The surface that the binder covers on the HalOD1 output domain-containing protein of Halomicroarcula marina is a set of strands and their adjoining loops. It presents acidic side chains, exposed tyrosines and backbone groups open to hydrogen bonding. The binder is a nanobody of 117 residues. All structures and binding effects described here are computational estimates, and only experiment could confirm them.

Target sequence: MATEDADAELSLPHPISGSWSPVTSPTVTLVETIAEAIGRETEAMPPLADAIDPDALDALLSRRYGENGDGLSVSFNYDGLRVTLDTDGYLYVQSRTGTDG

Starting design: DVQLVESGGGVVQPGGSLRLSCVASGYTSDLYRMGWYRQAPGKEREKVAHINDEGNTLYADSAKGRFTISRDESKNTVYLQMNSLRPEDTAAYYCRAESGYDGASYWGQGTLVTVSS

Co-folded model of the target and the binder:
């Protein structure tokens, strides 16, 4: 009952959450978490670099990981998904709200 | 917009307990995490605890073992149970809610907790 949907824009029926740490990097964790949730191989995922600079994002989040203050969160569109990552090691992913104007 | 209203603050003796509540209203469907911060006079605001939409929690070292955060999914309400209170816990306690879509933070007006004998 397998279908090919590699050309379909990414979507999720419900938001998902995950945790990242500097050991595995936020961007690797993000892509692997989404790929598992939607049932794709990671190599079939849209390149994260098309959405955001992965090296810069990893550096920013990892440098501030676990700091005491209000922290930092970064949100961006990744294909059909909306992604939020923060310096407390959390990630949150949901489908975008419809229009991509 | 999102509005947050804290309640449950008060004056207690050292060793006492308080339970704070924070109710979110307005456009709340996008809130992925809620939590508590505190600020004593003349000091910077600091994290106390937060809980996400899957129930995962994080506590500041100063709160571990004494405070418990919980969330009522059906009511957009977060609670902070504070046990074994100490004079250094005296502060204004603020509820924070965070949007999963854009990372925006919303803050309540604060509720005062005073621990003194």
């Amino acid at each position: 009952m397998a279908t090919e949907d590699a050309d379909a824009e990414l979507s999720l029926p419900h938001p998902i959450s995950g945790s990242w740490s500097p050991v595995t990097s936020p961007t690797v964790t993000l892509v692997e978490t989404i790929a598992e949730a939607i049932g794709r191989e990671t190599e079939a995922m849209p390149p994260l670099a098309d959405a955001i600079d992965p090296d810069a994002l990893d550096a920013l989040l990892s440098r501030r990981y676990g700091e005491n203050g209000d922290g930092l969160s970064v949100s961006f569109n990744y294909d059909g998904l909306r992604v939020t990552l923060d310096t407390d090691g959390y990630l949150y992913v949901q489908s975008r709200t419809g229009t991509d104007g | 917009d999102v509005q947050l209203v804290e309640s449950g603050g008060g004056v207690v003796q050292p060793g006492g307990s308080l339970r704070l509540s924070c109710v979110a209203s307005g456009y709340t469907s996008d809130l992925y995490r809620m939590g508590w911060y505190r600020q004593a006079p003349g000091k910077e605001r600091e994290k106390v605890a937060h809980i996400n939409d899957e129930g995962n929690t994080l506590y500041a070292d100063s709160a571990k073992g004494r405070f418990t955060i919980s969330r009522d999914e059906s009511k957009n309400t977060v609670y902070l149970q504070m046990n074994s209170l100490r004079p250094e816990d005296t502060a204004a306690y603020y509820c924070r809610a965070e949007s999963g879509y854009d990372g925006a933070s919303y803050w309540g007006q604060g509720t005062l907790v005073t621990v003194s004998s």

Residues are numbered sequentially along each chain, without an antibody numbering scheme. Mutations are always in the binder, and each trial is made from, and compared with, the best design so far.

## Trial 1: Y101L

Y101 in CDR3 lies against target R82, Q94 and T97, and its backbone hydrogen-bonds to R82. The predicted affinity of Y101L comes out behind that of the starting design. No reliable complex emerges, perhaps because leucine lacks a broad ring to cover these long polar side chains.

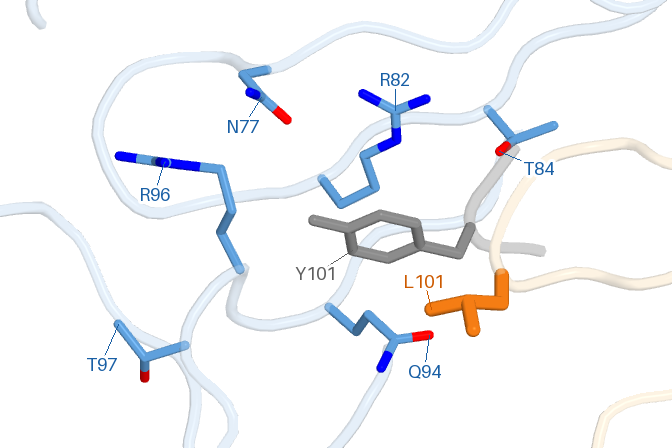
Y101L near target R82, Q94 and T97, with the old side chain gray, the new one orange and target residues blue. The close-ups each come from a single predicted structure, whose polar contacts are dashed; a bond that most other predictions lack is treated as absent in the text.

## Trial 2: R33V

R33 in CDR1 forms salt bridges with target D86 and D88. Introduced into this binder, R33V is predicted to impair binding severely. The binder cannot be placed with confidence, which suggests that the starting design depends on this positive charge beside the two aspartates.

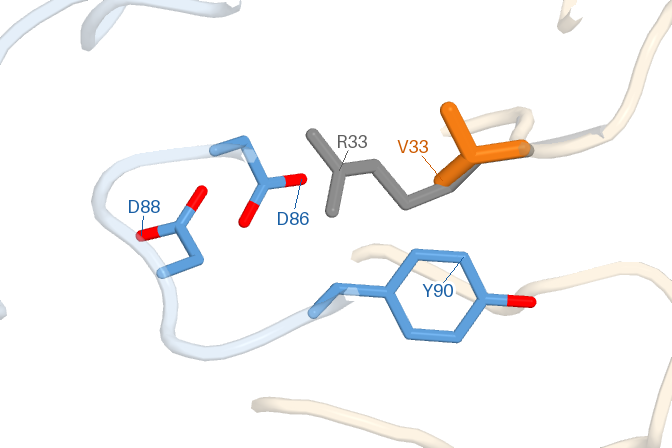
R33V laid onto the earlier design's pose, near target D86, D88 and Y90.

## Trial 3: R33T+E54D

R33 pairs with the target's aspartates, while E54 in CDR2 hydrogen-bonds to the backbone of target S17. The R33T+E54D variant shows greatly reduced predicted binding. Its orientation is uncertain. Losing the salt bridges could suffice, although the shorter acid at 54 may contribute.

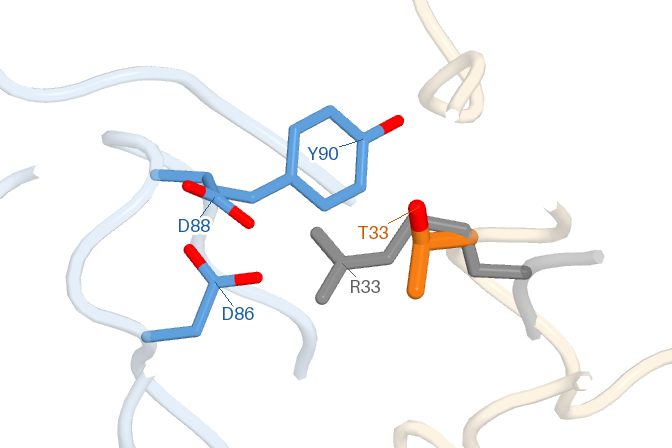
R33T beside target D86, D88 and Y90.

## Trial 4: G100I

G100 in CDR3 makes a backbone hydrogen bond to target T84. The computed effect of G100I on binding is a large reduction. No dependable pose remains. A branched side chain may crowd this close backbone approach or disfavor a loop shape that glycine allows.

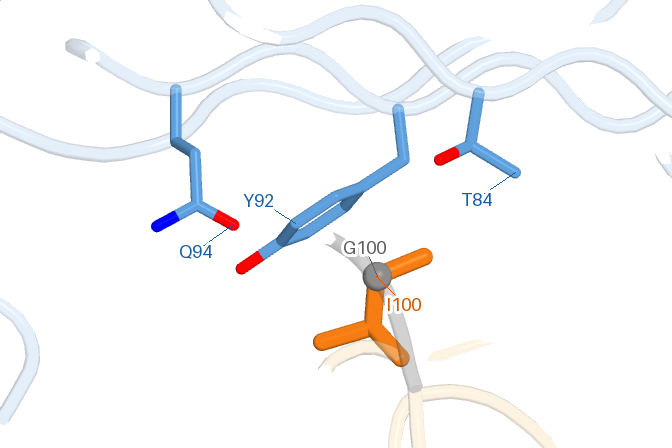
G100I near target T84, Y92 and Q94.

## Trial 5: D53S

D53 in CDR2 only grazes target S17, Y90 and Y92. The likely effect of D53S is that binding gets neither stronger nor weaker. Serine just brushes Y92, consistent with a peripheral position, and the mutation is not kept.

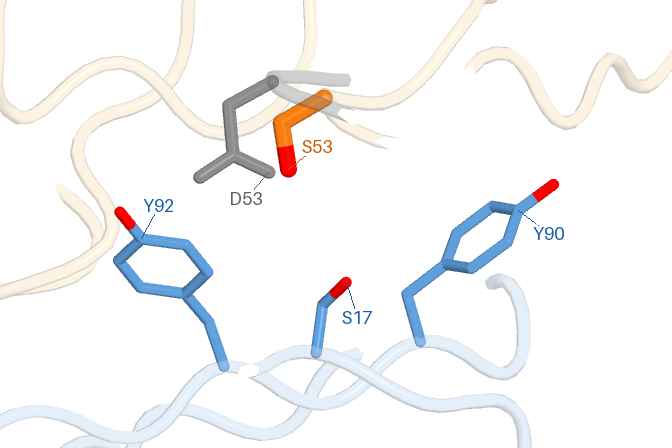
D53S beside target S17, Y90 and Y92.

## Trial 6: D30E+N52T

D30 in CDR1 lightly contacts target Q94, and N52 in CDR2 rests against target Y90. Modelled binding of D30E+N52T is weaker than that of the best design so far. The complex is poorly defined. Branched threonine might fit the tyrosine less well, but the two effects cannot be separated.

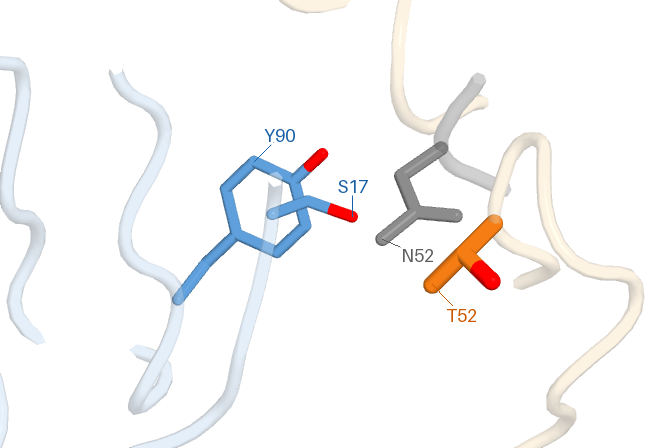
N52T near target S17 and Y90.

## Trial 7: M34V+L58N

M34 in CDR1 has no persistent target contact, and L58 in CDR2 skims target D88. The predicted affinity of M34V+L58N comes out behind. No convincing pose is found, and such sparse original contacts do not explain the loss.

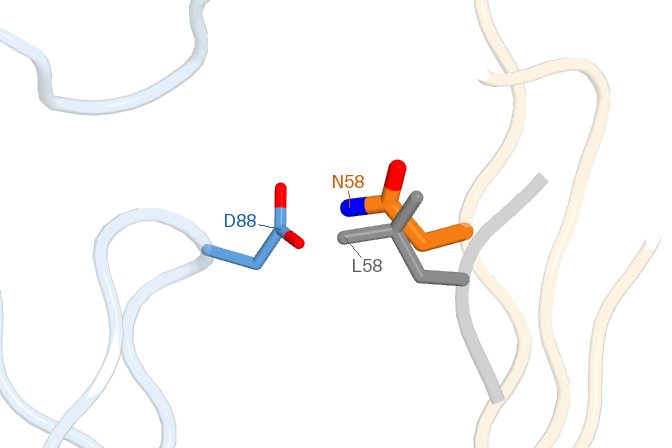
L58N beside target D88.

## Trial 8: R96T

The binder's R96, in CDR3, hydrogen-bonds to the backbone of target D70. R96T is expected to impair binding. The variant has no well-defined placement. Threonine is probably too short to reach D70, but that need not be the cause.

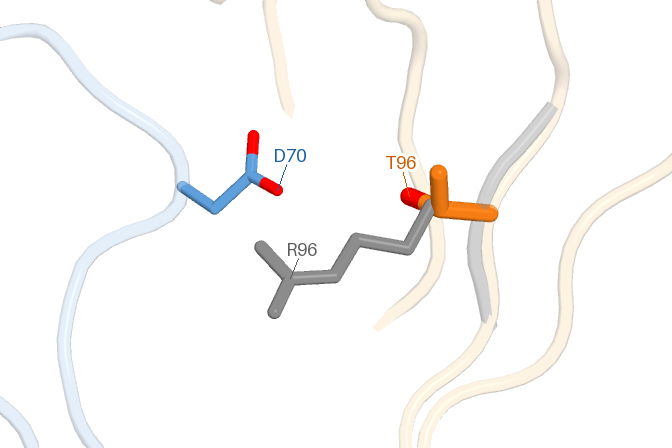
R96T laid onto the earlier design's pose, near target D70.

## Trial 9: R96N

Asparagine now replaces the same arginine that reaches the backbone of target D70. The R96N variant shows essentially unchanged predicted binding and is not kept. N96 makes no lasting contact, while binder K47 gains a hydrogen bond to the backbone of target E67. The D70 bond therefore seems dispensable, and threonine's penalty may instead reflect its branching near the backbone.

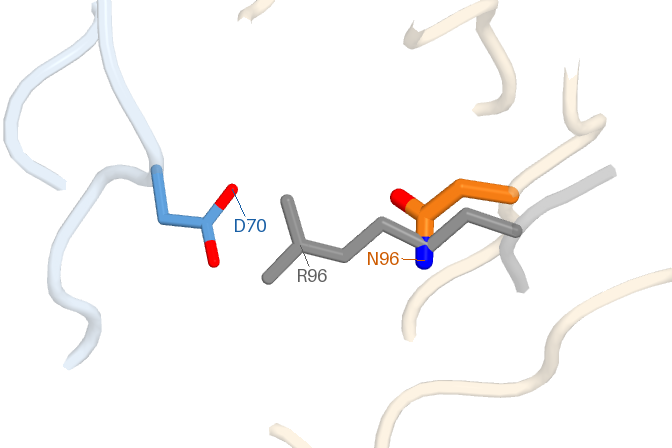
R96N near target D70.

## Trial 10: Y101D

Aspartate replaces the tyrosine that covers target R82, Q94 and T97. The computed effect of Y101D is a large reduction in binding. No credible complex results. Although an acid could in principle pair with R82, this patch appears to need a broad contact surface more than an opposite charge.

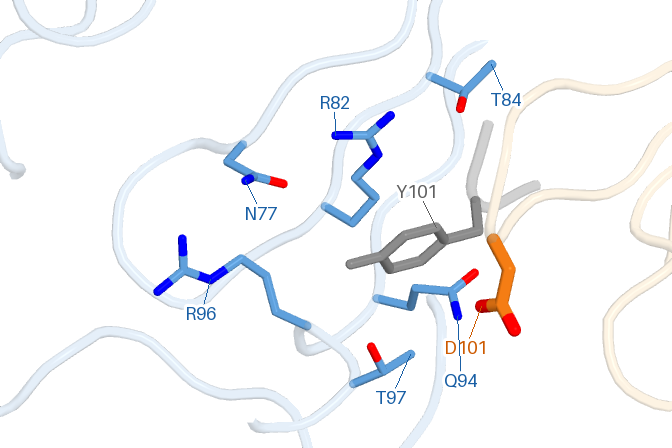
Y101D laid onto the earlier design's pose, near target R82, Q94 and T97.

## Trial 11: E98R+Y101W

E98 in CDR3 has no stable target contact, while Y101 lies across target R82, Q94 and T97. The likely effect of E98R+Y101W is that binding gets much stronger, and this becomes the best design so far.

R98 hydrogen-bonds to target S73. W101 keeps the backbone bond to R82 and lies against target R82, Q94 and R96. Elsewhere, binder Y32 and R33 settle against target T84 and D88 respectively, and binder K47 bonds to the backbone of target E67. The charge reversal plausibly suits the nearby acids, and the larger ring offers more surface, but this trial cannot divide the credit.

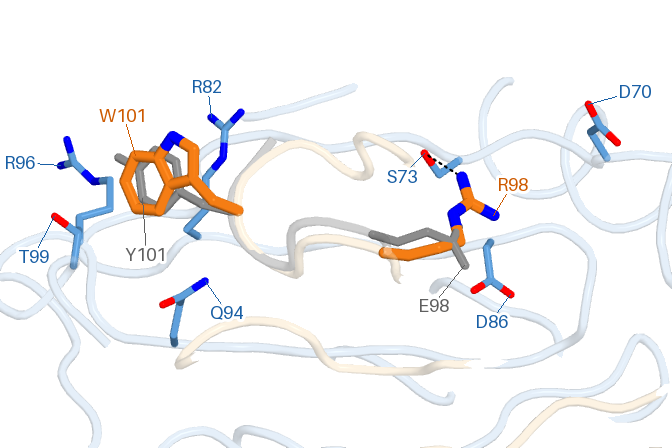
E98R+Y101W with target D70, S73, R82, D86, Q94 and R96.

## Trial 12: R33G+T57I

In the new background, R33 forms salt bridges with target D86 and D88 and contacts Y90, which T57 in CDR2 barely reaches. Predicted binding of R33G+T57I is weaker than that of the best design so far.

Neither new residue holds a contact. Binder Y37 and H50 gain hydrogen bonds to target D88 and Y90 respectively, but binder K47 loses its bond to E67 and R98 its bond to S73. Removing the side chain at 33 may let the interface shift, though T57I could share responsibility.

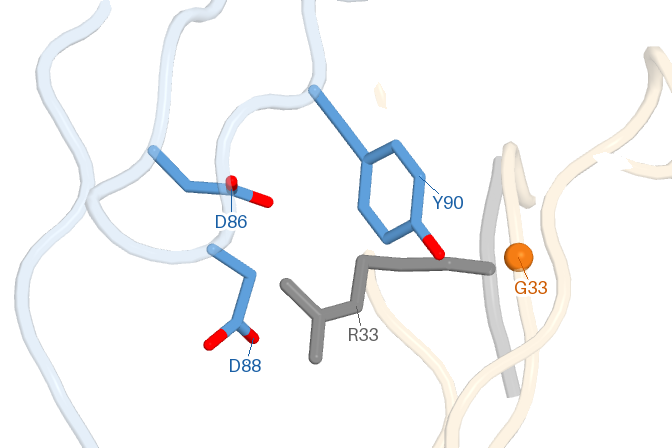
R33G near target D86, D88 and Y90.

## Trial 13: W101F

W101 spans target R82, Q94 and R96. The modelled affinity of W101F comes out behind. Phenylalanine retains the backbone bond and side-chain contact with R82 but loses the other two partners, suggesting that tryptophan's extra reach matters.

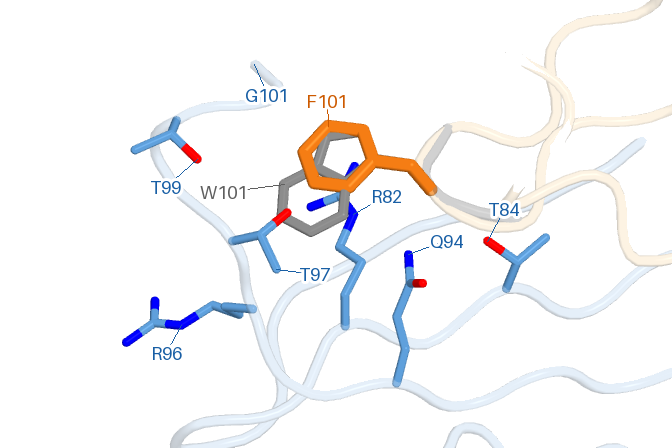
W101F beside target R82, Q94 and R96.

## Trial 14: I51T+R98P

I51 in CDR2 makes no consistent target contact, whereas R98 hydrogen-bonds to target S73. I51T+R98P is predicted to impair binding severely. The binder's position becomes uncertain. Proline removes the charge and may distort CDR3, while threonine could disturb the nanobody's own packing.

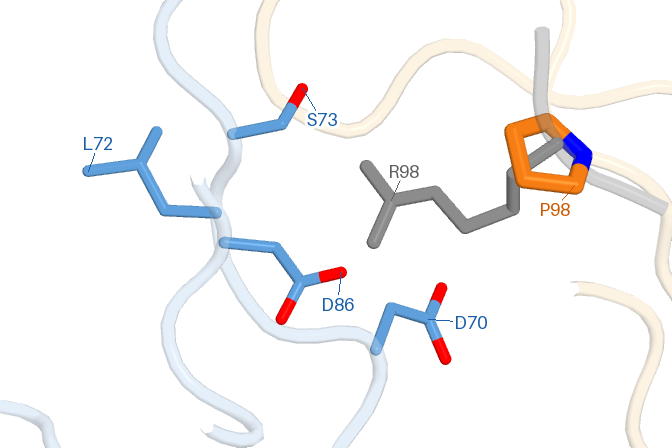
R98P laid onto the earlier design's pose, near target D70, S73 and D86.

## Trial 15: R98I+W101F

These mutations replace the arginine bonded to target S73 and the tryptophan covering target R82, Q94 and R96. The R98I+W101F variant shows greatly reduced predicted binding.

I98 only brushes S73, F101 contacts R82 alone, and binder G103 loses its backbone bond to S73. The drop exceeds that of W101F alone, implying that arginine at 98 contributes in its own right.

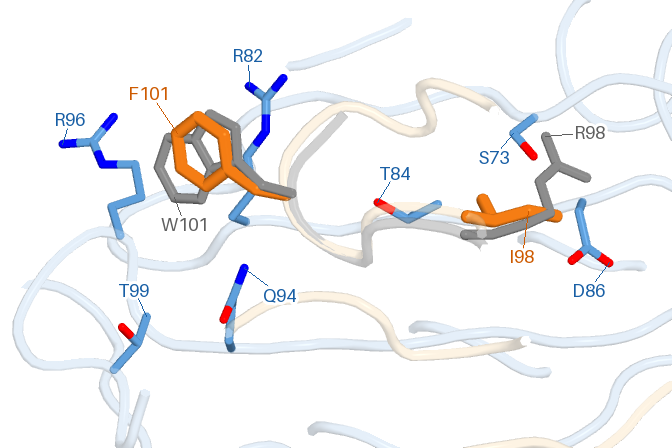
R98I+W101F with target S73, R82, D86, Q94 and R96.

## Trial 16: R33V

R33V is now made alongside E98R+Y101W, where R33 pairs with target D86 and D88 and contacts Y90. Its computed effect on binding is an improvement, and it is carried forward.

V33 rests against target Y90. Binder Y37 gains contact with target D70, including a hydrogen bond to its backbone, and the backbone of binder H50 bonds to Y90. H50 loses contact with D88, and binder D102 loses a backbone bond to target S75.

The contrast with trial 2 may arise because R98 now forms a salt bridge with D86, while binder K47 still pairs with D88. With both acids partnered, position 33 can offer the tyrosine a small hydrophobic surface, which glycine could not.

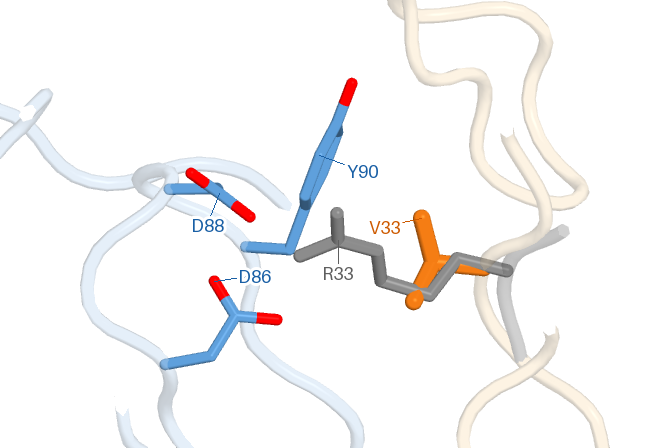
R33V beside target D86, D88 and Y90.

## The resulting design

The best design overall carries R33V+E98R+Y101W. It has a confidently modelled interface and is predicted to bind much more strongly than the starting design.

Final design: DVQLVESGGGVVQPGGSLRLSCVASGYTSDLYVMGWYRQAPGKEREKVAHINDEGNTLYADSAKGRFTISRDESKNTVYLQMNSLRPEDTAAYYCRARSGWDGASYWGQGTLVTVSS

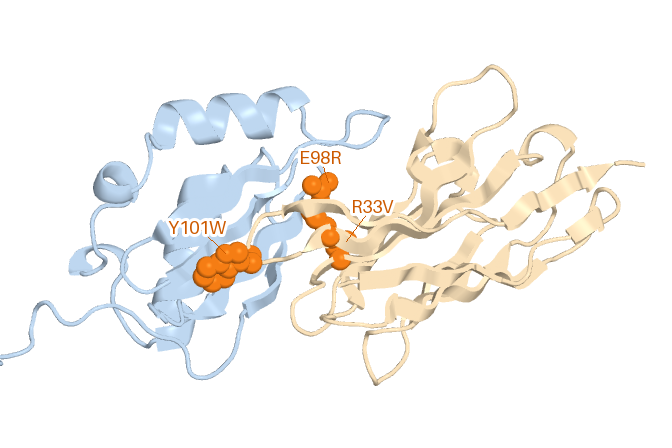
The whole final complex, with the target pale blue, the binder pale orange and side chains that differ from the start as orange spheres.

The predictions favor a CDR3 whose backbone hydrogen-bonds to target S73, S75, R82 and T84, with glycine at binder position 100 and a large aromatic, preferably tryptophan, at 101. They also favor positive partners for the target's acids: binder R98 for D86, K47 for D88 and R45 for D70. Binder Y32, V33, H50 and N52 gather around target Y90, although valine at 33 is favored only in the background carrying R98 and W101.

Binder position 53 tolerates serine, and 96 tolerates asparagine but not threonine. The predictions argue against isoleucine at 100, smaller or acidic side chains at 101, replacing the arginine at 98, and removing the charge at 33 before target D86 has another positive partner.